Client: The target is a bacterial DUF433 domain-containing protein, or possibly one domain of it: MTLNDRASYEIRIVRDPRILAGKPVVKGTRVPVEIVLAKLAENPNVDELFADYPRLTIEDVKACLEYARTLVEHSGRRRRIGGLAGA

The starting minibinder is: SDEEREEILDLIAAILALAFINLPDVDEETAYRIAREIKNALRNGKYPKGYRRAVERAYEELSEQGDEEEYIVLSVLKELAKILANS

Backbone model:
């Protein structure tokens, strides 16, 4: 049911060292995940985003958000665990 | 659609809550409350007083951790700080 949710963003989000120094971008575009998220933080209405980047789909936007959520959750858990163990 | 917009706002709020949970003097309940209030402000285009400093603190704390995987969250926080500085 949700087994492929994590895999779906991995299909849509890629890194290429030649593109923005390896920052994650939406596959098939040069649109960085960070720009998608920054624009959504400014205006959560995706119509402006799609007007600026017409190749993006709503699934691409959701993949950007899931990628970022996973990174924050993973990093926060690692730092708390590491602080307790390394103290 | 309105449903898609709401999903995006929910994901942004989840990302913010995880970022705020990493603040050393913010408990989990407060982190989720602030994230929810920012979500509502994004939906309505109105930003209550005080959130600029909370966003700036979260940015500073995460950037001091030095983990490159968190730069996406840092980009979101940086954009929100700019919006709040201009409001």
């Amino acid at each position: 049911m949700t087994l492929n949710d994590r895999a779906s963003y991995e299909i849509r989000i890629v890194r290429d060292p030649r593109i923005l120094a390896g920052k994650p971008v939406v596959k098939g575009t040069r649109v960085p995940v960070e720009i998608v998220l920054a624009k959504l933080a400014e205006n959560p209405n995706v119509d402006e985003l799609f007007a600026d980047y017409p190749r993006l789909t709503i699934e691409d936007v959701k993949a950007c958000l899931e990628y970022a959520r996973t990174l924050v959750e993973h990093s926060g858990r690692r730092r708390r665990i590491g602080g307790l163990a390394g103290a | 659609s309105d449903e898609e917009r709401e999903e995006i706002l929910d994901l942004i709020a989840a990302i913010l809550a995880l970022a705020f949970i990493n603040l050393p003097d913010v408990d989990e309940e407060t982190a989720y409350r602030i994230a929810r209030e920012i979500k509502n402000a994004l939906r309505n285009g109105k930003y209550p007083k005080g959130y600029r400093r909370a966003v700036e603190r979260a940015y500073e704390e995460l950037s001091e951790q030095g983990d490159e995987e968190e730069y996406i969250v840092l980009s979101v926080l940086k954009e929100l700080a700019k919006i709040l500085a201009n409001s």

All structures and binding outcomes here are computed, and none has been measured.

In the first round, is binding gained or reduced with Ile8 to Glu in the binder's first helix?

Consultant: Greatly reduced, by prediction. Ile8 rests against target Leu40 and Leu65, whereas the Glu variant yields no reliable pose. Burying a carboxylate between leucines is probably too costly. The starting design remains the current lead.

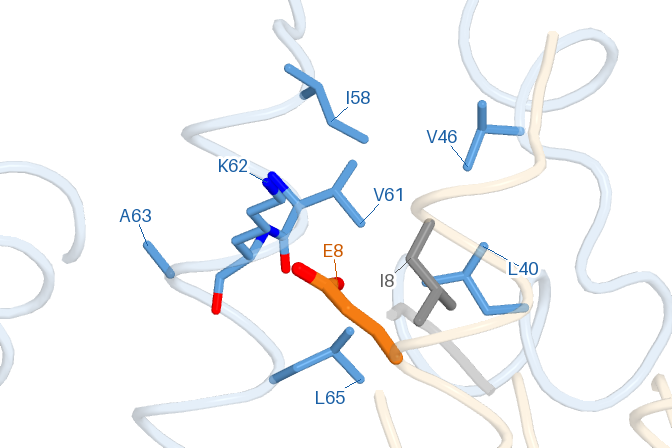
Ile8 to Glu overlaid on the earlier pose near target Leu40, Lys62 and Leu65, with the old side chain gray, the new one orange and target residues blue. Throughout, dashed lines are the polar contacts of just the one model drawn; only those that persist from model to model count as bonds in the text.

Client: Does the binder bind better with Ala19 to Glu, further along that helix?

Consultant: No, it is predicted to bind worse. Ala19 only grazes target Val72, and with Glu the complex cannot be placed confidently. A larger, charged side chain may fit poorly beside that valine. Ala19 stays.

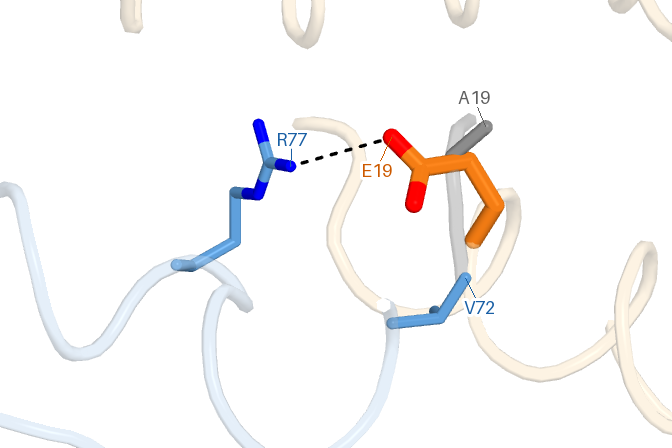
Ala19 to Glu, with target Val72 and Arg77.

Client: Do Glu4 to Asp in the first helix and Val76 to Ile in the fourth leave affinity intact?

Consultant: Predicted affinity actually increases. Asp4 keeps the contact with target Ile58 and adds a salt bridge to target Lys62. Ile76 lies against target Leu37 as Val did, with one more carbon to bury. Either could help, and both enter the current lead.

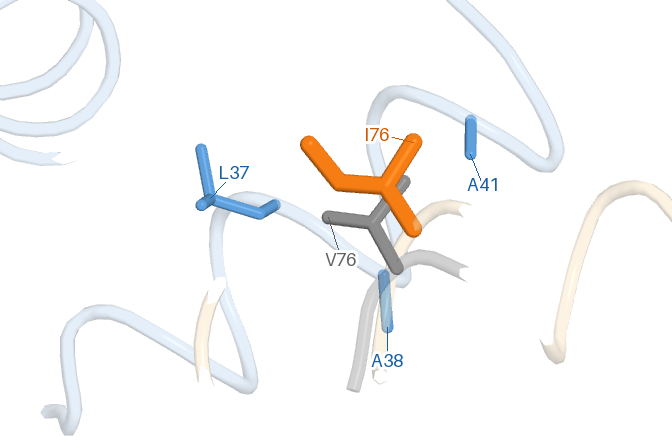
Val76 to Ile, with target Leu37, Ala38 and Ala41.

Client: Are Ile12 to Tyr in the first helix and Leu42 to Phe in the second likely to hurt the interaction?

Consultant: Yes, they likely hurt it. Ile12 touches target Leu40; Tyr also reaches Ala41 and Leu65 and hydrogen bonds to the target backbone at Leu37 and Ala41. Phe42 leans on target Pro44, which Leu only brushes. But the pose shifts, and binder Ile8 loses target Leu40, suggesting that the rings crowd the interface. Neither is kept.

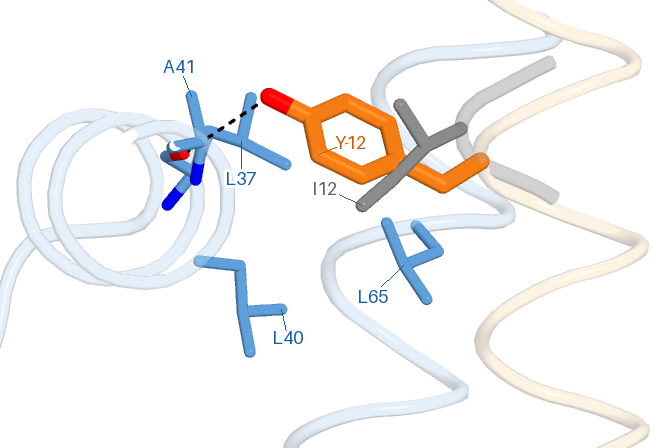
Ile12 to Tyr, with target Leu37, Leu40, Ala41 and Leu65.

Client: Is binding gained or reduced with Ile83 to Lys, late in the fourth helix?

Consultant: Gained, and by a large predicted margin. Ile83 sits against target Glu42. Lys preserves that contact and adds a hydrogen bond to its backbone, while binder Leu42 settles onto target Pro44. A positive charge plausibly suits a spot where binder Glu79 and target Glu42 lie close, although no salt bridge appears. Lys83 joins the current lead.

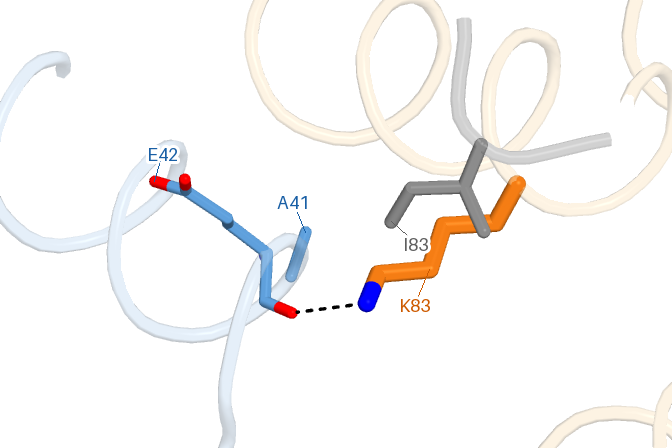
Ile83 to Lys, with target Ala41 and Glu42.

Client: Does it bind better with Asn40 to Glu in the second helix and Glu79 to Gly in the fourth?

Consultant: No, the prediction is worse. Binder position 40 has no lasting target contact either way. Gly79 removes the charge near target Glu42, but also most of the packing on target Ala38 and Ala41, and glycine tends to loosen helices. That may be the cost, though the pair is not separated. Both are dropped.

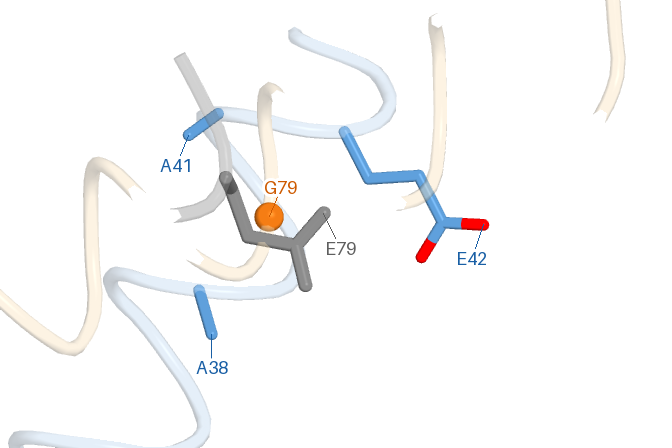
Glu79 to Gly, with target Ala38, Ala41 and Glu42.

Client: Do Leu42 to Lys and Tyr71 to Leu, in the second and fourth helices, leave affinity intact?

Consultant: No, predicted affinity drops sharply. Leu42 lies on target Pro44 and Tyr71 on target Glu34, and neither replacement holds a steady contact. Lys may prefer solvent to the proline ring, and Leu may lack the tyrosine's reach. The current lead stands.

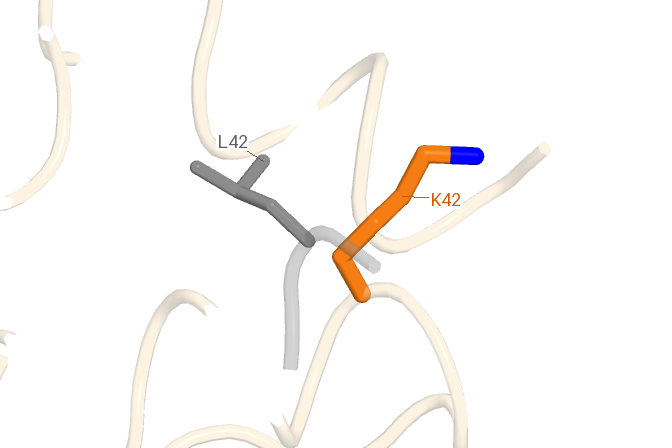
Leu42 to Lys, with the old binder overlaid on the new pose and no target residue near enough to draw.

Client: Is Leu42 to Phe on its own likely to hurt?

Consultant: Yes, it probably does. Phe retains target Pro44 and adds target Ala41, but binder Leu80 loses its own contact with Ala41, and binder Glu69 loses a hydrogen bond to target Tyr67. The ring seems to win space at a neighbor's expense, so Leu42 stays.

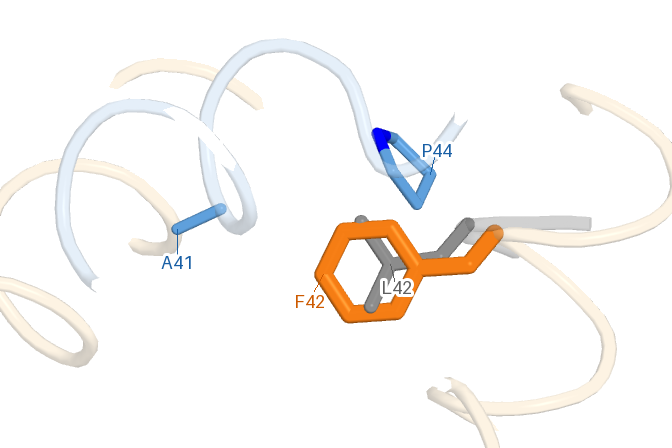
Leu42 to Phe, with target Ala41 and Pro44.

Client: Is binding gained or reduced with Leu42 to Ile plus Asp67 to Tyr, in the loop before the fourth helix?

Consultant: Strongly reduced in the model. Ile42 still meets target Pro44, but Tyr67 gives up the Asp salt bridge to target Arg78 and finds no steady partner. The pose moves, and binder Ile8 slips off target Leu40. Either substitution could be responsible, and neither is carried forward.

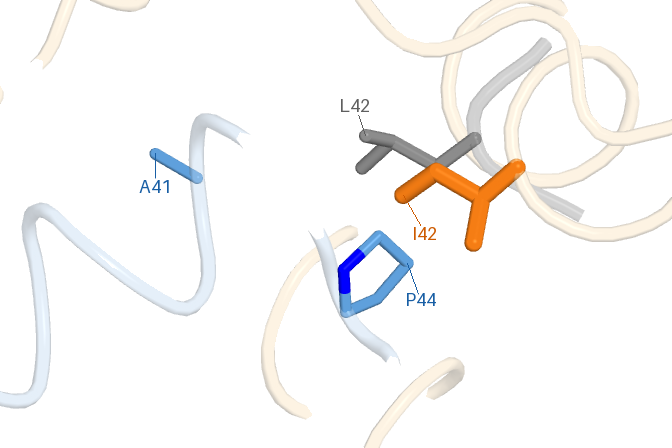
Leu42 to Ile, with target Ala41 and Pro44.

Client: Does it bind better with Ala14 to Lys in the first helix?

Consultant: No, predicted binding is about the same. Ala14 hardly reaches target Arg69, while Lys lies against it. Any benefit from packing may be offset by bringing two positive groups together. The current lead keeps Ala14.

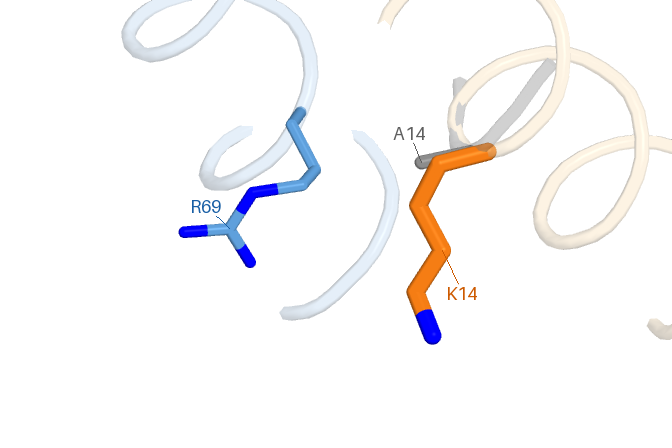
Ala14 to Lys, with target Arg69.

Client: Do Leu18 to Asp and Asn22 to Phe, both in the first helix, leave affinity intact?

Consultant: No, computed affinity drops. Leu18 covers target Val72 and Glu73; Asp keeps Val72 but puts a negative charge beside Glu73. Phe22 rests on target Ser75, which Asn only skims, and binder Ile15 loses target Ala68. Repulsion from Glu73 is a plausible cause, though Phe22 may contribute. Both are set aside.

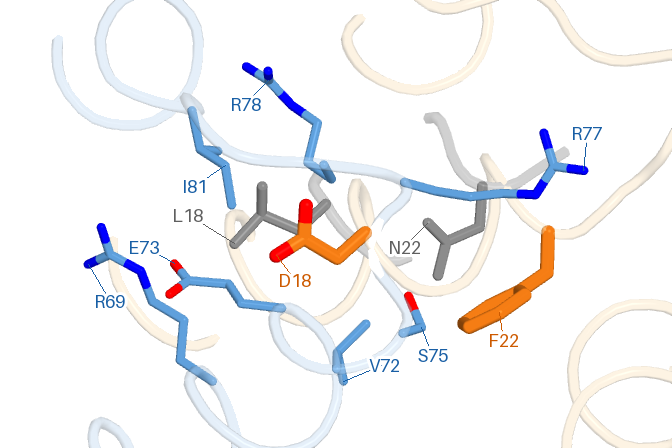
Leu18 to Asp and Asn22 to Phe, with target Arg69, Val72, Glu73 and Ser75.

Client: Are Glu7 to Leu in the first helix and Tyr71 to Trp in the fourth likely to hurt?

Consultant: Yes, they are expected to hurt a great deal. Leu7 still touches target Lys62 but cannot form the salt bridge that Glu makes. Trp71 adds target Lys23 to the Glu34 contact, while binder Leu11 loses target Lys62 and binder Leu42 loses target Pro44. The missing charge pair, the bulkier ring or both may be at fault. Neither is adopted.

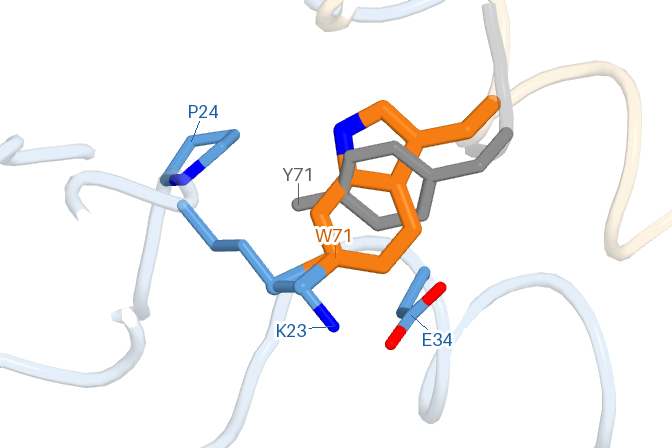
Tyr71 to Trp, with target Lys23, Pro24 and Glu34.

Client: Is binding gained or reduced with Ala14 to Ile and Ala19 to Tyr?

Consultant: Heavily reduced, according to the prediction. Ile14 presses on target Arg69 and Tyr19 on target Val72, where the alanines scarcely touch. Meanwhile binder Leu11, Leu18 and Leu42 lose target Lys62, Val72 and Pro44, respectively. Since position 14 tolerates Lys and position 19 fares poorly with Glu, bulk at 19 is the likelier problem. Both alanines stay.

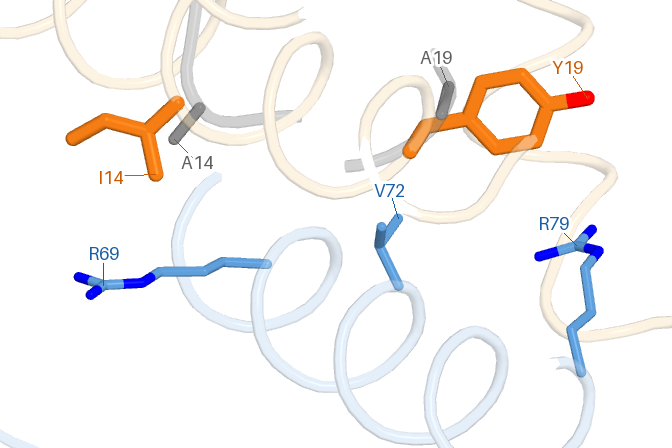
Ala19 to Tyr and Ala14 to Ile, with target Arg69, Val72 and Arg79.

Client: Does it bind better with Asp67 to Ala?

Consultant: No, it is modelled to bind about equally well. The salt bridge to target Arg78 disappears, and Ala makes no regular contact. That bridge therefore seems dispensable, and its loss alone is unlikely to explain the round with Asp67 to Tyr. The current lead is unchanged.

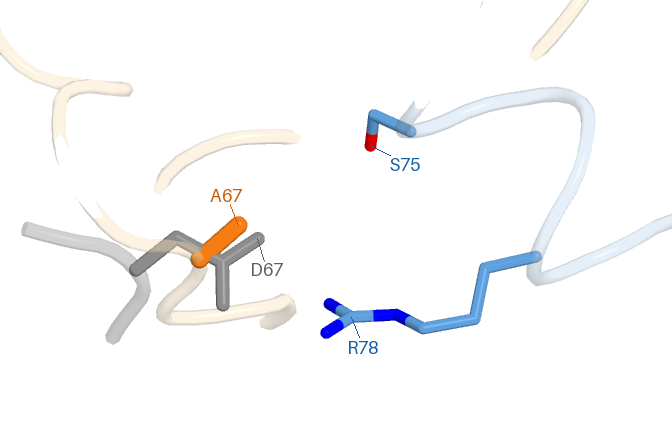
Asp67 to Ala, with target Ser75 and Arg78.

Client: Do Arg5 to Gln in the first helix and Asp67 to Glu in the loop leave affinity intact?

Consultant: In fact, predicted affinity rises. Arg5 only brushes target Pro44, whereas the Gln amide hydrogen bonds to the target backbone at Pro44 and Val46. Binder Ile8 also gains target Ile58. Glu67 trades the salt bridge for faint contact with target Ser75 and Arg78. Gln5 looks the likelier contributor, but it is never tried alone. Both go into the current lead.

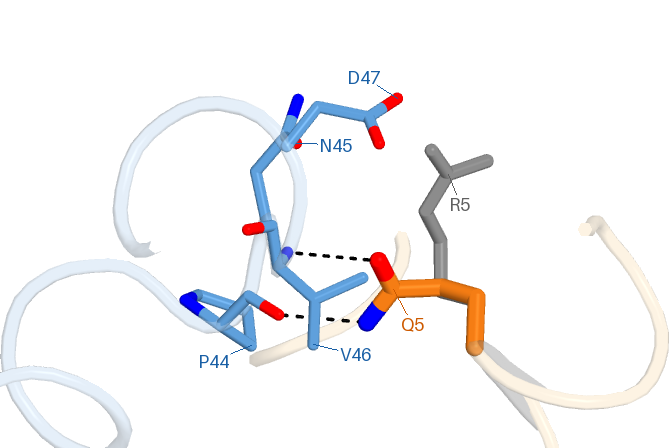
Arg5 to Gln, with target Pro44, Asn45, Val46 and Asp47.

Client: Are Leu9 to Val in the first helix and Leu42 to Ala in the second likely to hurt?

Consultant: Yes, the predicted loss is large. Both leucines rest on target Pro44, and neither shorter replacement stays in touch. The pose shifts, with binder Leu11, Ile15 and Leu18 each losing a contact. Covering the proline appears to help seat the binder, so both leucines remain.

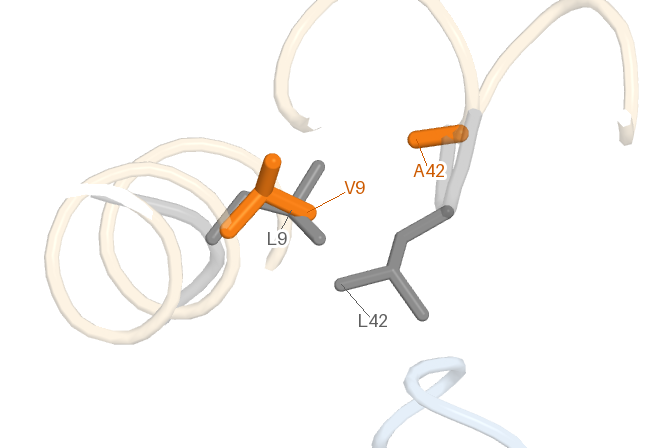
Leu42 to Ala and Leu9 to Val, with the old binder overlaid on the new pose and no target residue near enough to draw.

Client: Is binding gained or reduced with Asp4 to Phe and Leu42 to Arg?

Consultant: Much reduced, as computed. Phe4 keeps target Ile58 but forfeits the salt bridge to target Lys62, and Arg42 leaves target Pro44. Binder Ile72 also loses target Pro24. Each substitution seems to put the wrong chemistry against its partner, though their shares are unknown. Neither is retained.

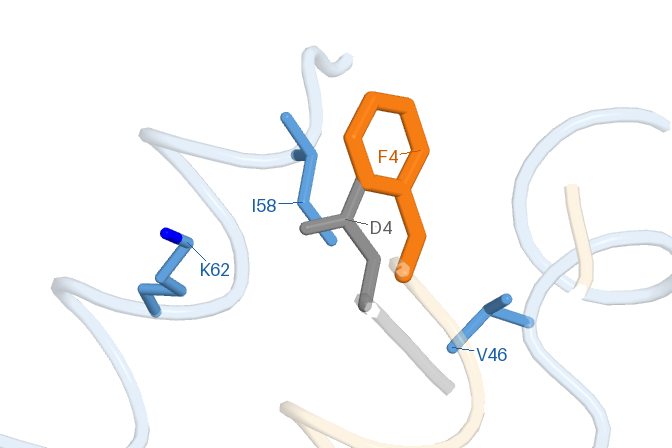
Asp4 to Phe, with target Val46, Ile58 and Lys62.

Client: Does it bind better with Glu79 to Asp?

Consultant: No, far worse by prediction. Glu79 spans target Ala38 and Ala41, while the shorter Asp holds only Ala41, and binder Ser75 loses its hydrogen bond to the backbone of target Glu34. As with Gly, reduced reach and weaker helix preference may outweigh relief from the charge of target Glu42. The contacts do not fully explain so large a drop. Glu79 stays.

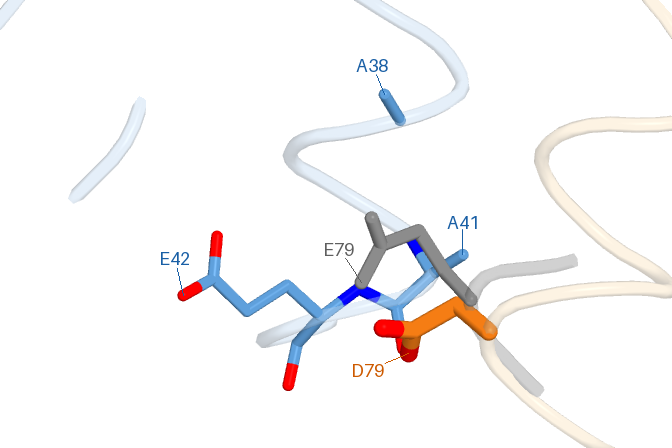
Glu79 to Asp, with target Ala38, Ala41 and Glu42.

Client: Do Gln65 to Leu in the third helix and Glu69 to Asp in the following loop leave affinity intact?

Consultant: Yes, predicted affinity is essentially intact. Leu65 exchanges a hydrogen bond to target Ser75 for packing on target Ser75 and Arg79. Asp69 loses packing on target Tyr67 but keeps the hydrogen bond to it, the salt bridge to target Arg15 and contact with target Leu71. The exchanges appear roughly even, and the current lead stands.

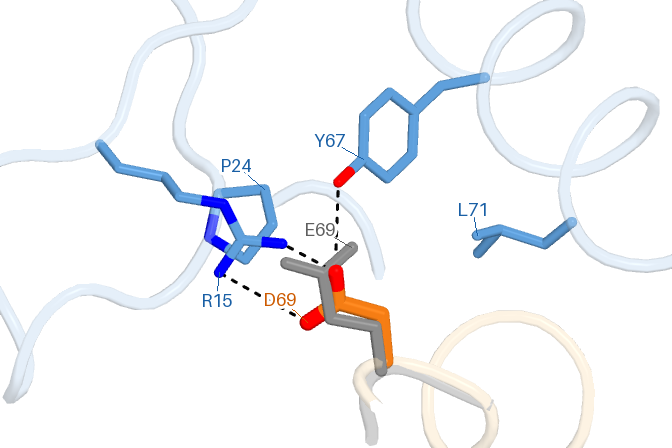
Glu69 to Asp, with target Arg15, Pro24, Tyr67 and Leu71.

Client: Which design is best overall?

Consultant: The one combining Glu4 to Asp, Arg5 to Gln, Asp67 to Glu, Val76 to Ile and Ile83 to Lys. It is predicted to bind far better than the start, with a confidently modelled interface.

Its sequence is: SDEDQEEILDLIAAILALAFINLPDVDEETAYRIAREIKNALRNGKYPKGYRRAVERAYEELSEQGEEEEYIVLSILKELAKKLANS

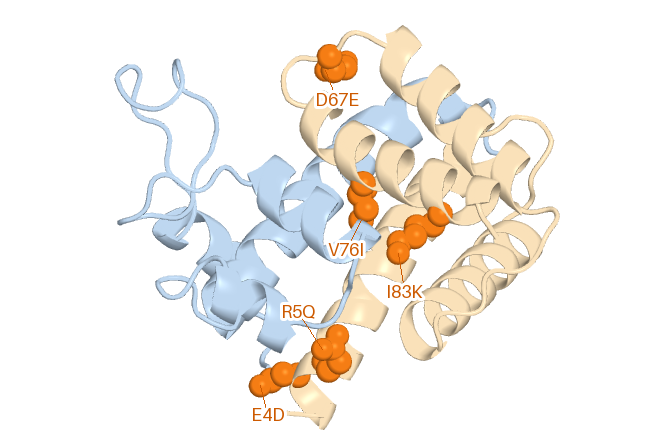
The whole final complex, with the target pale blue, the binder pale orange and side chains that differ from the start as orange spheres.

Client: What does this target want from a binder?

Consultant: The predictions favor hydrophobic packing from the first and fourth helices, bordered by polar contacts. Binder Ile8 sits among target Leu40, Val46, Ile58, Val61 and Leu65, and binder Leu11, Ile15 and Leu18 follow the target helix from Lys62 to Glu73. Binder Ile72, Val73, Ile76 and Leu80 cover a surface including target Leu37, Ala41, Ala68 and Val72, with binder Tyr71 against target Glu34. Binder Leu9 and Leu42 enclose target Pro44, and no replacement tried at 42, alone or paired, matches Leu.

Around the edge, the predictions favor acids at binder positions 4 and 7 for target Lys62, Gln at 5 for the target backbone, and the full length of Glu at 79. Lys at 83, beside target Glu42, is the clearest single gain. Binder position 14 tolerates Lys and 67 tolerates Ala, while 69 appears to accept either acid.

They disfavor acids at binder positions 8, 18 and 19, shorter side chains at 9, 42 and 79, and larger rings at 12, 19, 42 and 71, although several of those cautions rest on paired substitutions. An added contact seems worthwhile only when the existing packing survives it.